Interface mutations in a nanobody designed against a Sharpea thioredoxin-like protein

The target is a thioredoxin-like fold domain-containing protein from Sharpea.

Target sequence: MKKITWFYMNGCPYCRNGEKAFDEILKEHPEYKAIPISKVDERKEVAFANAHDYYYVPTLYLDEEKAYECSPQDHFDDIKQHFEEVLKKAFE

Starting nanobody, numbered sequentially along the chain: QVQLVESGGGVVQPGRSLRLSCAASGFTDSIFSMGWYRQAPGKQRELVASIRAYGSSTNYADSVKGRFTISRDNSKNTMYLQMNSLKPEDTAVYYCATESFGEDSLEEYWGQGTQVTVSS

Predicted starting complex, target first:
Amino acid sequence: MKKITWFYMNGCPYCRNGEKAFDEILKEHPEYKAIPISKVDERKEVAFANAHDYYYVPTLYLDEEKAYECSPQDHFDDIKQHFEEVLKKAFE
Amino acid sequence: QVQLVESGGGVVQPGRSLRLSCAASGFTDSIFSMGWYRQAPGKQRELVASIRAYGSSTNYADSVKGRFTISRDNSKNTMYLQMNSLKPEDTAVYYCATESFGEDSLEEYWGQGTQVTVSS
């Protein structure tokens, strides 16, 4: 399985949607609990976050490659679809 | 109350430099990004440069790349735009803006603008 690195920040409504989407996906696919996921608060781990080339949050990396970066136009369903695609790829 | 105060505009000759400042107040830890936009007479407002309040990501309009540099000082909650090699086509009102998190989306806040005029 590939490792997911999940960048987020507190107070971000898109990040709250990402958390809700993740919880829903795990209910639908309990096997995804085995995927190694590192959640990174970009305000606390500033140097680590700055070593990665992203602008918006949430952003998901599969190992060392950016797999999804949220757009300001992404609604809950958009975020969930992208999270699910990334989790599926990580699990394979 | 949220306030954005621009300074540093003026009249300069082509090829010269200006530095704009934007001081933000009344914001909490909800600021996502800060940026500069400009609007010339008869034109639509356009993004010039933006920078994340946290992290390192910046965006620049193609027309200013290599000439303008955006930076920030989080200790002062202030953003700067260094404008080098100014051209007459850079003449515009320059607006400071922020993207801040609202309940469900990013929200925009704008300053009143500062005039930059580049002419002989």

All structures and outcomes described here are predictions, and none rests on a binding measurement.

The first trial introduces S56T and S57P in the binder's CDR2 and S105G in CDR3, and predicted affinity falls. In the parent, here the starting design, the Ser56 backbone hydrogen-bonds to target Asn50, while Ser57 bonds to the backbone of target Tyr54 and lies against Tyr55. The variant cannot be placed reliably, but proline's inability to donate a hydrogen bond may contribute.

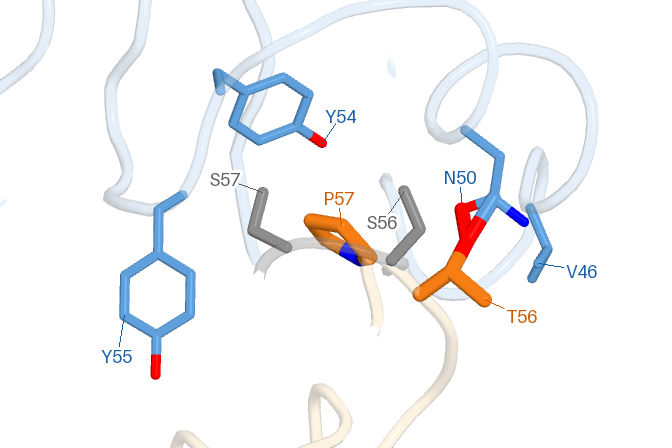
S57P and S56T near target Asn50, Tyr54 and Tyr55, with old side chains gray, new ones orange and target residues blue. Throughout, dashed lines are the polar contacts of just the one model drawn; the description keeps to bonds found in a majority of the models.

The combination of S33M, Y54M and G102Q is disfavored by the calculation. It removes the ring of binder Tyr54, which rests on target Arg43, and enlarges two residues that only graze the target. Without a dependable model of the complex, the cause remains open.

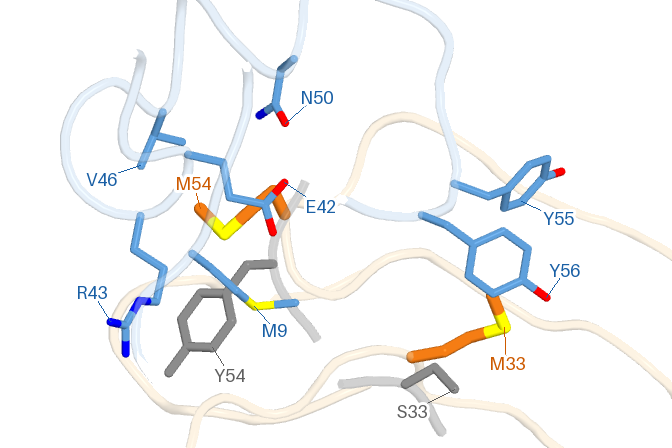
Y54M and S33M beside target Arg43 and Tyr55.

Together, I51F, D104Y and L106I are predicted to impair binding. Of the original residues, only Leu106 is well engaged, touching target Pro72 and bonding through its backbone to Tyr14. Isoleucine branches nearer the backbone and may fit less well, although the variant's placement is uncertain.

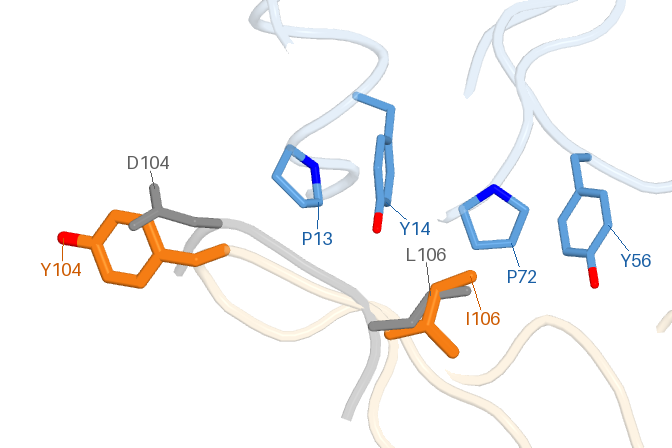
L106I and D104Y with target Pro13, Tyr14 and Pro72.

With T28I in CDR1 and G55L in CDR2, predicted affinity rises sharply. Gly55 hardly reaches target Asn50, whereas leucine nestles against Glu42, Ala49, Asn50 and Tyr54. Binder Ser56 also gains a hydrogen bond to target Asn50, and Glu99 settles against target Tyr56. Position 28 makes no lasting contact in either form, so burial of the nonpolar leucine is the likelier cause, though it is not tested alone. This variant becomes the parent.

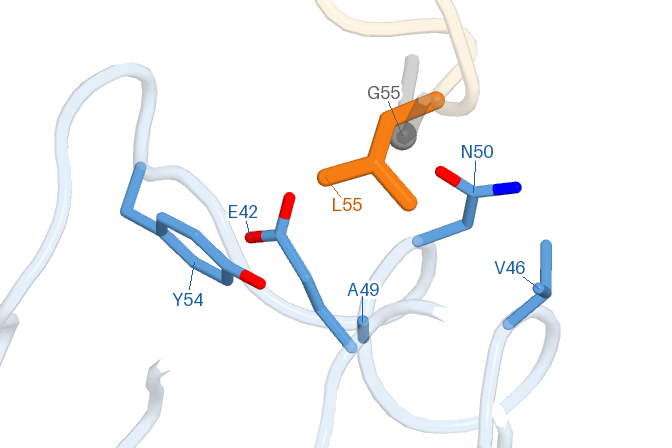
G55L among target Glu42, Ala49, Asn50 and Tyr54.

A variant carrying F32V, S57Y and F101A is inferior to the new parent by the score. In CDR1, Val32 keeps target Met9 but loses Tyr55 and Tyr56, while Ala101 in CDR3 merely brushes the Cys12 and Pro13 that phenylalanine covers. Tyr57 trades the bond to the target Tyr54 backbone for one to Asp53. New backbone bonds to target Arg43 apparently do not offset the lost aromatic packing.

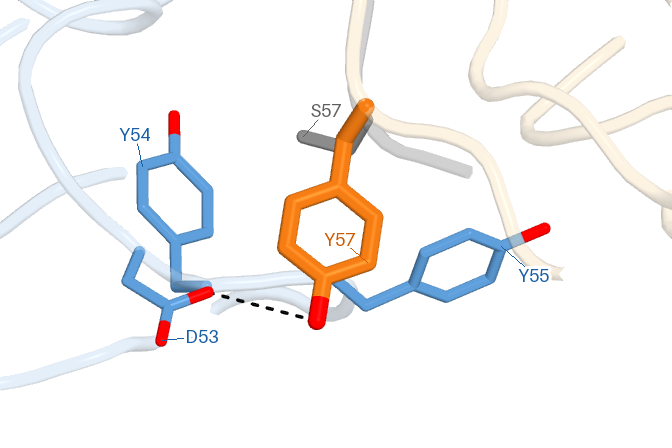
S57Y beside target Asp53, Tyr54 and Tyr55.

Pairing L55S with L106F decreases predicted affinity. Phe106 preserves the leucine's contacts and adds packing against target Tyr14, but Ser55 retains only a glancing touch on target Asn50. The loss of nonpolar bulk at position 55 is the simpler explanation.

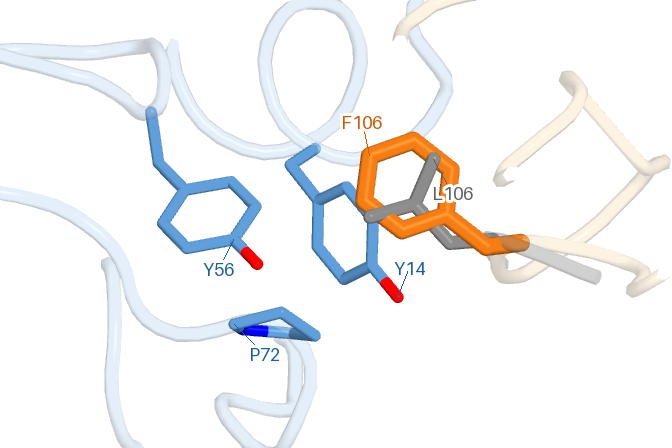
L106F with target Tyr14, Tyr56 and Pro72.

The next trial combines F32Y, L55G and E103D and is strongly disfavored by the calculation. No trustworthy pose emerges. Glycine necessarily gives up the side-chain packing of Leu55, but the added hydroxyl at position 32 or the shorter acid at 103, where the parent's backbone bonds to target Arg16, could also matter.

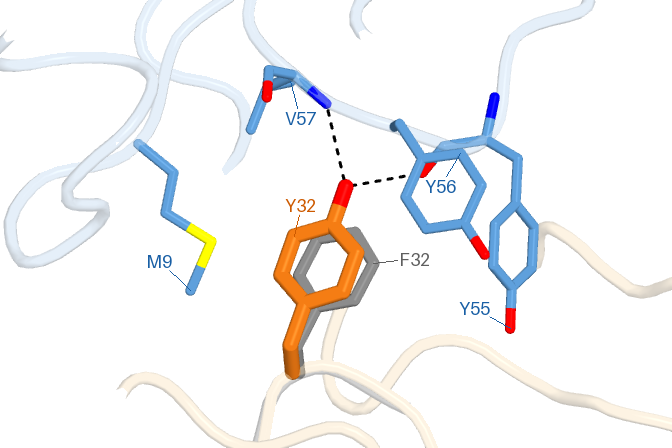
F32Y near target Met9, Tyr55 and Tyr56.

Predicted affinity falls steeply with L55W and S56Q. Tryptophan reaches the same target residues as leucine, but Gln56 loses the serine's hydrogen bonds to target Asn50, and binder Ser33, Ser57 and Asn59 cease to pack against target Tyr55. The larger side chains may displace CDR2 from its seat.

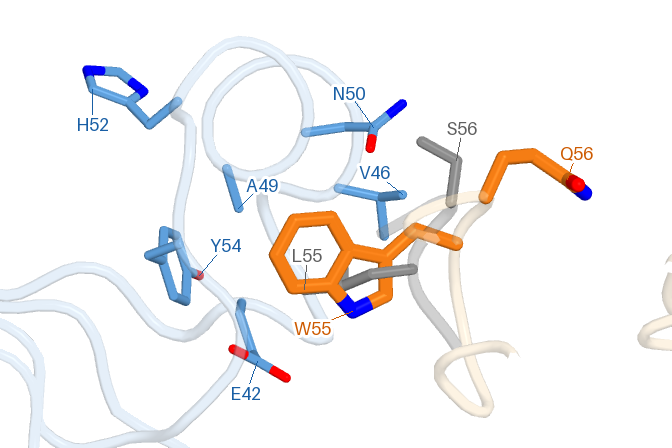
L55W and S56Q with target Glu42, Ala49, Asn50 and Tyr54.

S50T, S57T and L106W are jointly predicted to impair binding severely. Both threonines keep the serines' hydrogen bonds. Trp106, however, leans on target Tyr14 without the backbone bond and leaves Tyr56 and Pro72. Elsewhere, target Tyr55 loses some packing and Tyr56 loses its bond to binder Glu99. The indole may be too large for this site, though the threonine methyl groups could share responsibility.

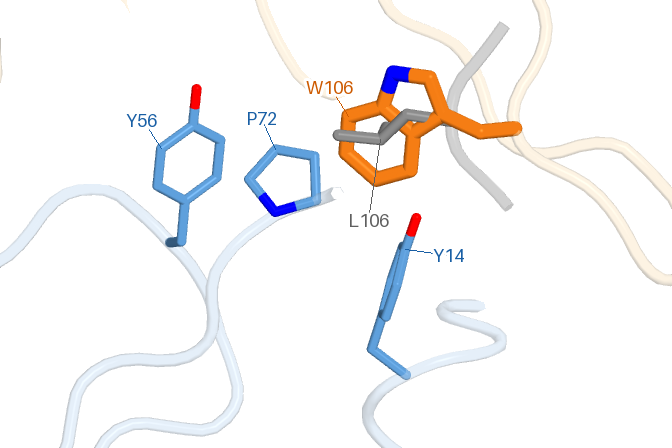
L106W near target Tyr14, Tyr56 and Pro72.

The set I51F, E99W and E103L is far inferior by the score. In the parent, Glu99 both touches and hydrogen-bonds to target Tyr56, and the Glu103 backbone bonds to target Arg16. Replacing both acids with hydrophobic residues may unsettle CDR3, but the modelled complex is too uncertain to show this.

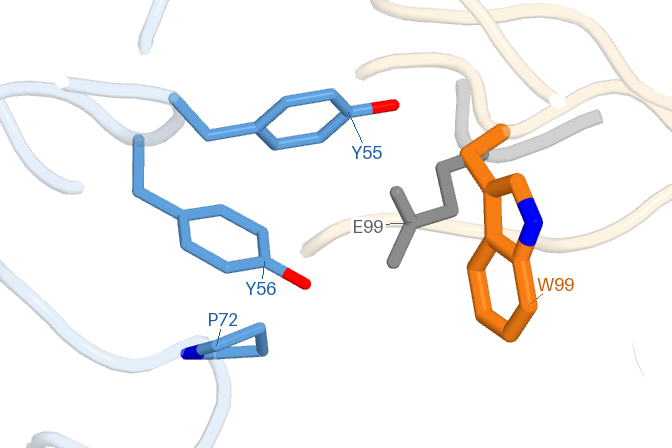
E99W beside target Tyr55, Tyr56 and Pro72.

When F32Y accompanies S105G, predicted affinity decreases. Tyr32 exchanges packing against target Tyr55 for a hydrogen bond to its backbone, and binder Glu99 loses its hold on target Tyr56. Position 105 stays marginal. The new bond may not repay the cost of burying a hydroxyl, or glycine may loosen the loop.

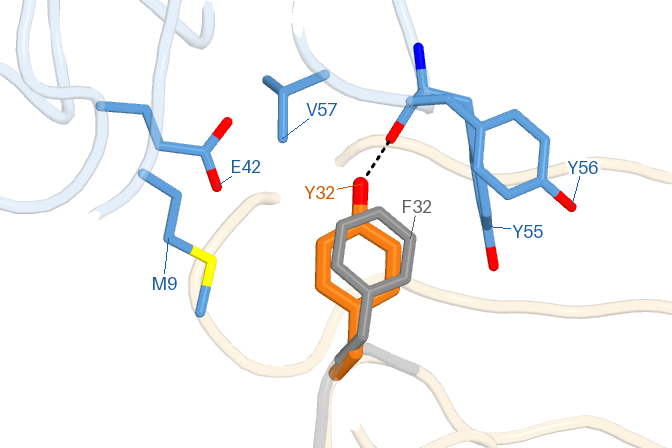
F32Y with target Met9, Tyr55, Tyr56 and Val57.

Combining F32Y, N59V and F101S is predicted to impair binding. Tyr32 now bonds to the backbone of target Val57, and Val59 maintains contact with target Tyr55. Ser101 bonds to the backbone of target Gly11 but gives up packing on Met9, Cys12 and Pro13, while binder Glu99 again disengages. Added polar contacts seem a poor substitute for buried surface here.

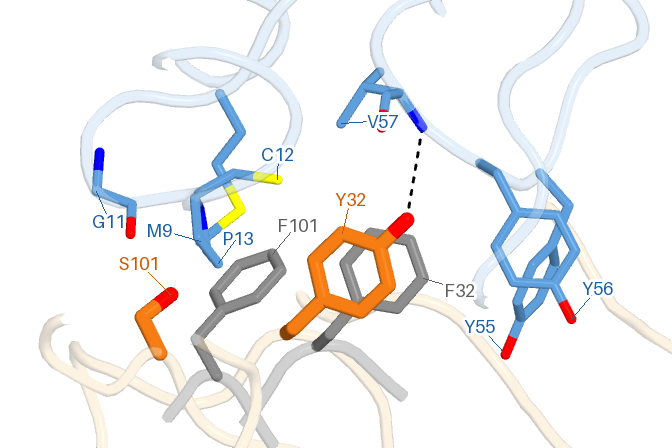
F32Y and F101S near target Met9, Gly11, Pro13 and Val57.

The mutations S56R, S100A and E108L are favored by the calculation. Arg56 keeps the backbone bond to target Asn50 and replaces the serine's side-chain bond with packing. Positions 100 and 108 have no persistent target contact before or after. Binder Phe101 gains target Tyr14, yet other contacts lapse, including those of Phe32 with target Met9 and the Glu99 bond to target Tyr56. These mixed changes do not clearly explain the gain. All three mutations pass into the new parent.

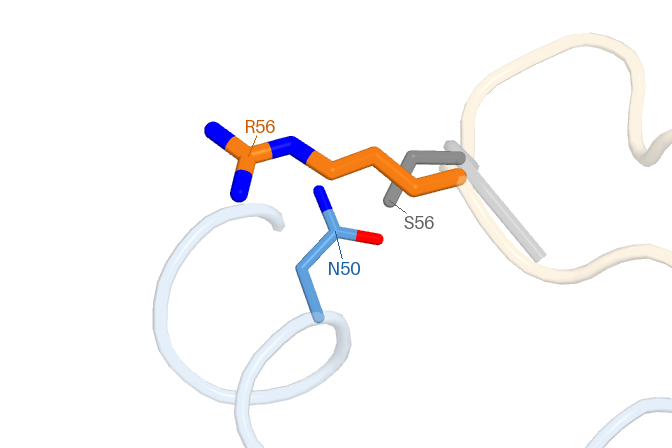
S56R beside target Asn50.

With R52Y, L55V and E99Y, predicted affinity decreases greatly. The parent's Arg52 forms a salt bridge with target Glu42, lies against Tyr55 and bonds to that residue's backbone. Tyrosine cannot supply the positive charge, a plausible cause, although the variant has no reliable pose and also shortens residue 55.

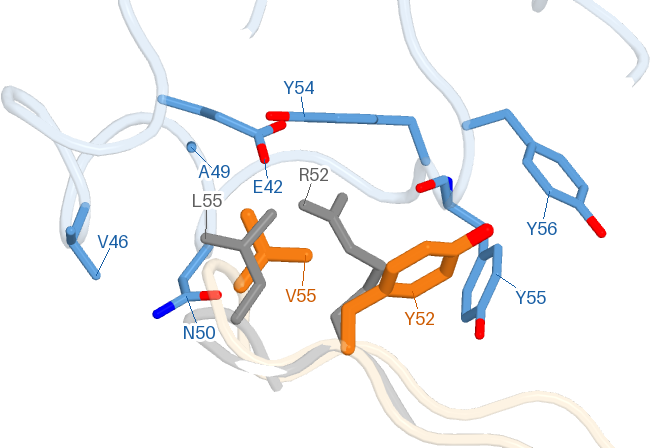
L55V and R52Y, laid onto the parent's pose, near target Glu42, Asn50, Tyr54 and Tyr55.

A trial of F32Y, L55I and S105G proves far inferior by the score. Ile55 keeps target Tyr54 but shifts from Asn50 to Glu42. Tyr32 leaves target Tyr55 and bonds to the Val57 backbone, and binder Glu103 loses its bond to target Arg16. F32Y and S105G cost less without L55I, albeit in the previous parent, which suggests that shape matters at position 55 even at constant size.

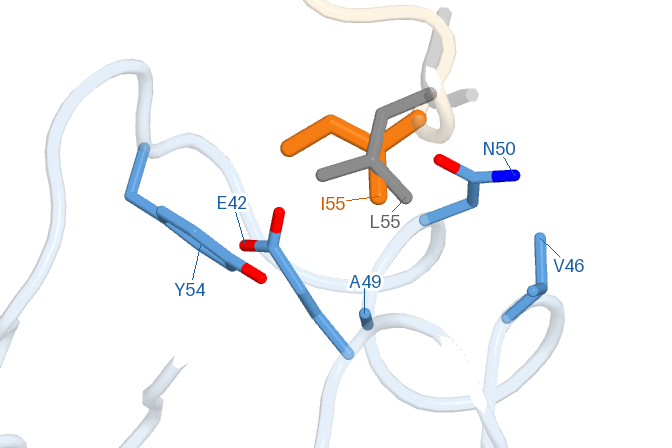
L55I among target Glu42, Asn50 and Tyr54.

The pair L55G and F101Y is heavily disfavored by the calculation. Tyr101 retains the phenylalanine's contacts except target Gly11, whereas Gly55 loses the packing against target Asn50 and Tyr54. Removal of the leucine probably dominates, though a penalty from the hydroxyl cannot be excluded.

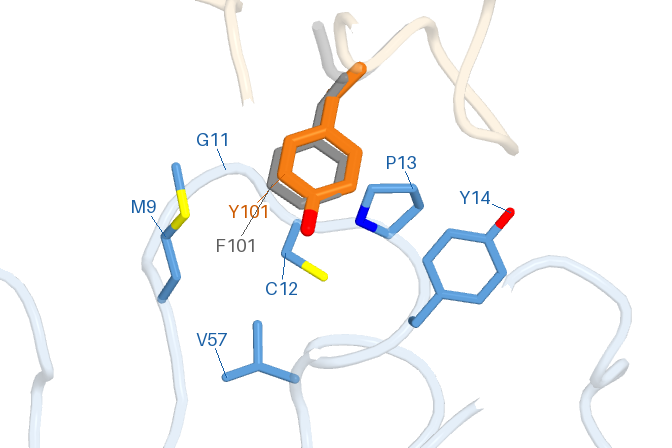
F101Y with target Met9, Cys12, Pro13 and Tyr14.

Introducing I31Q, R52Y and L55R makes predicted affinity fall sharply. Binder Ile31 is peripheral, but the other mutations remove the Arg52 salt bridge and put a charge in place of the packed leucine. Arginine at 55 apparently cannot stand in for arginine at 52, although no credible pose is available to confirm this reading.

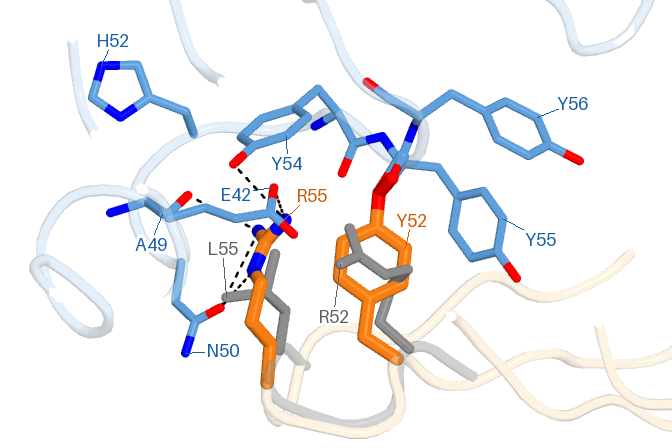
L55R and R52Y near target Glu42, Asn50, Tyr54 and Tyr55.

The best design overall carries T28I, G55L, S56R, S100A and E108L. It is far superior to the starting nanobody by the score, and its interface is predicted with moderate confidence.

Final sequence: QVQLVESGGGVVQPGRSLRLSCAASGFIDSIFSMGWYRQAPGKQRELVASIRAYLRSTNYADSVKGRFTISRDNSKNTMYLQMNSLKPEDTAVYYCATEAFGEDSLELYWGQGTQVTVSS

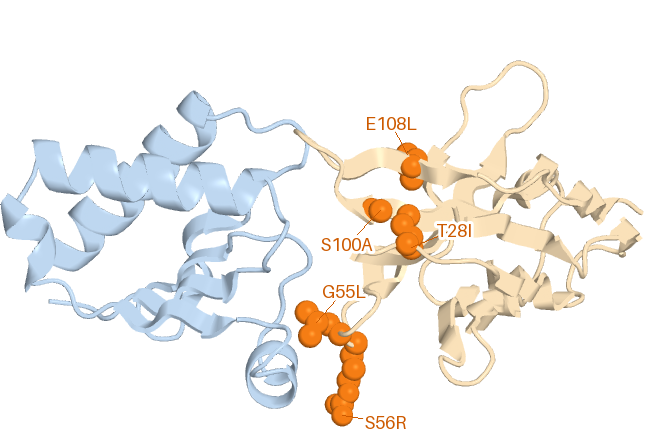
The final complex, with the target pale blue, the binder pale orange and side chains that differ from the start shown as orange spheres.

Against this target, the predictions favor a CDR2 that combines fitted nonpolar packing with specific polar contacts. Binder position 55 prefers leucine against target Asn50 and Tyr54, since every variant with a smaller, larger, beta-branched or charged replacement does worse. Arg52 supplies the charge for target Glu42, the small hydroxyl residues Ser50 and Ser57 bond to target Tyr55 and the Tyr54 backbone, and Arg56 holds target Asn50. Binder Tyr54 and Asn59 add packing against target Arg43 and Tyr55, respectively.

In the other loops, the calculation favors phenylalanine at 32 against target Tyr55 and Tyr56, phenylalanine at 101 over target Met9 and Gly11 through Tyr14, and leucine at 106 against target Tyr56 and Pro72. Backbone bonds from binder positions 103 and 106 to target Arg16 and Tyr14 complete the interface. The predictions argue against shrinking the two phenylalanines, adding a hydroxyl at 32, removing the charge at 52 or placing tryptophan at 55 or 106. Because every trial changes several residues, each of these preferences remains an inference.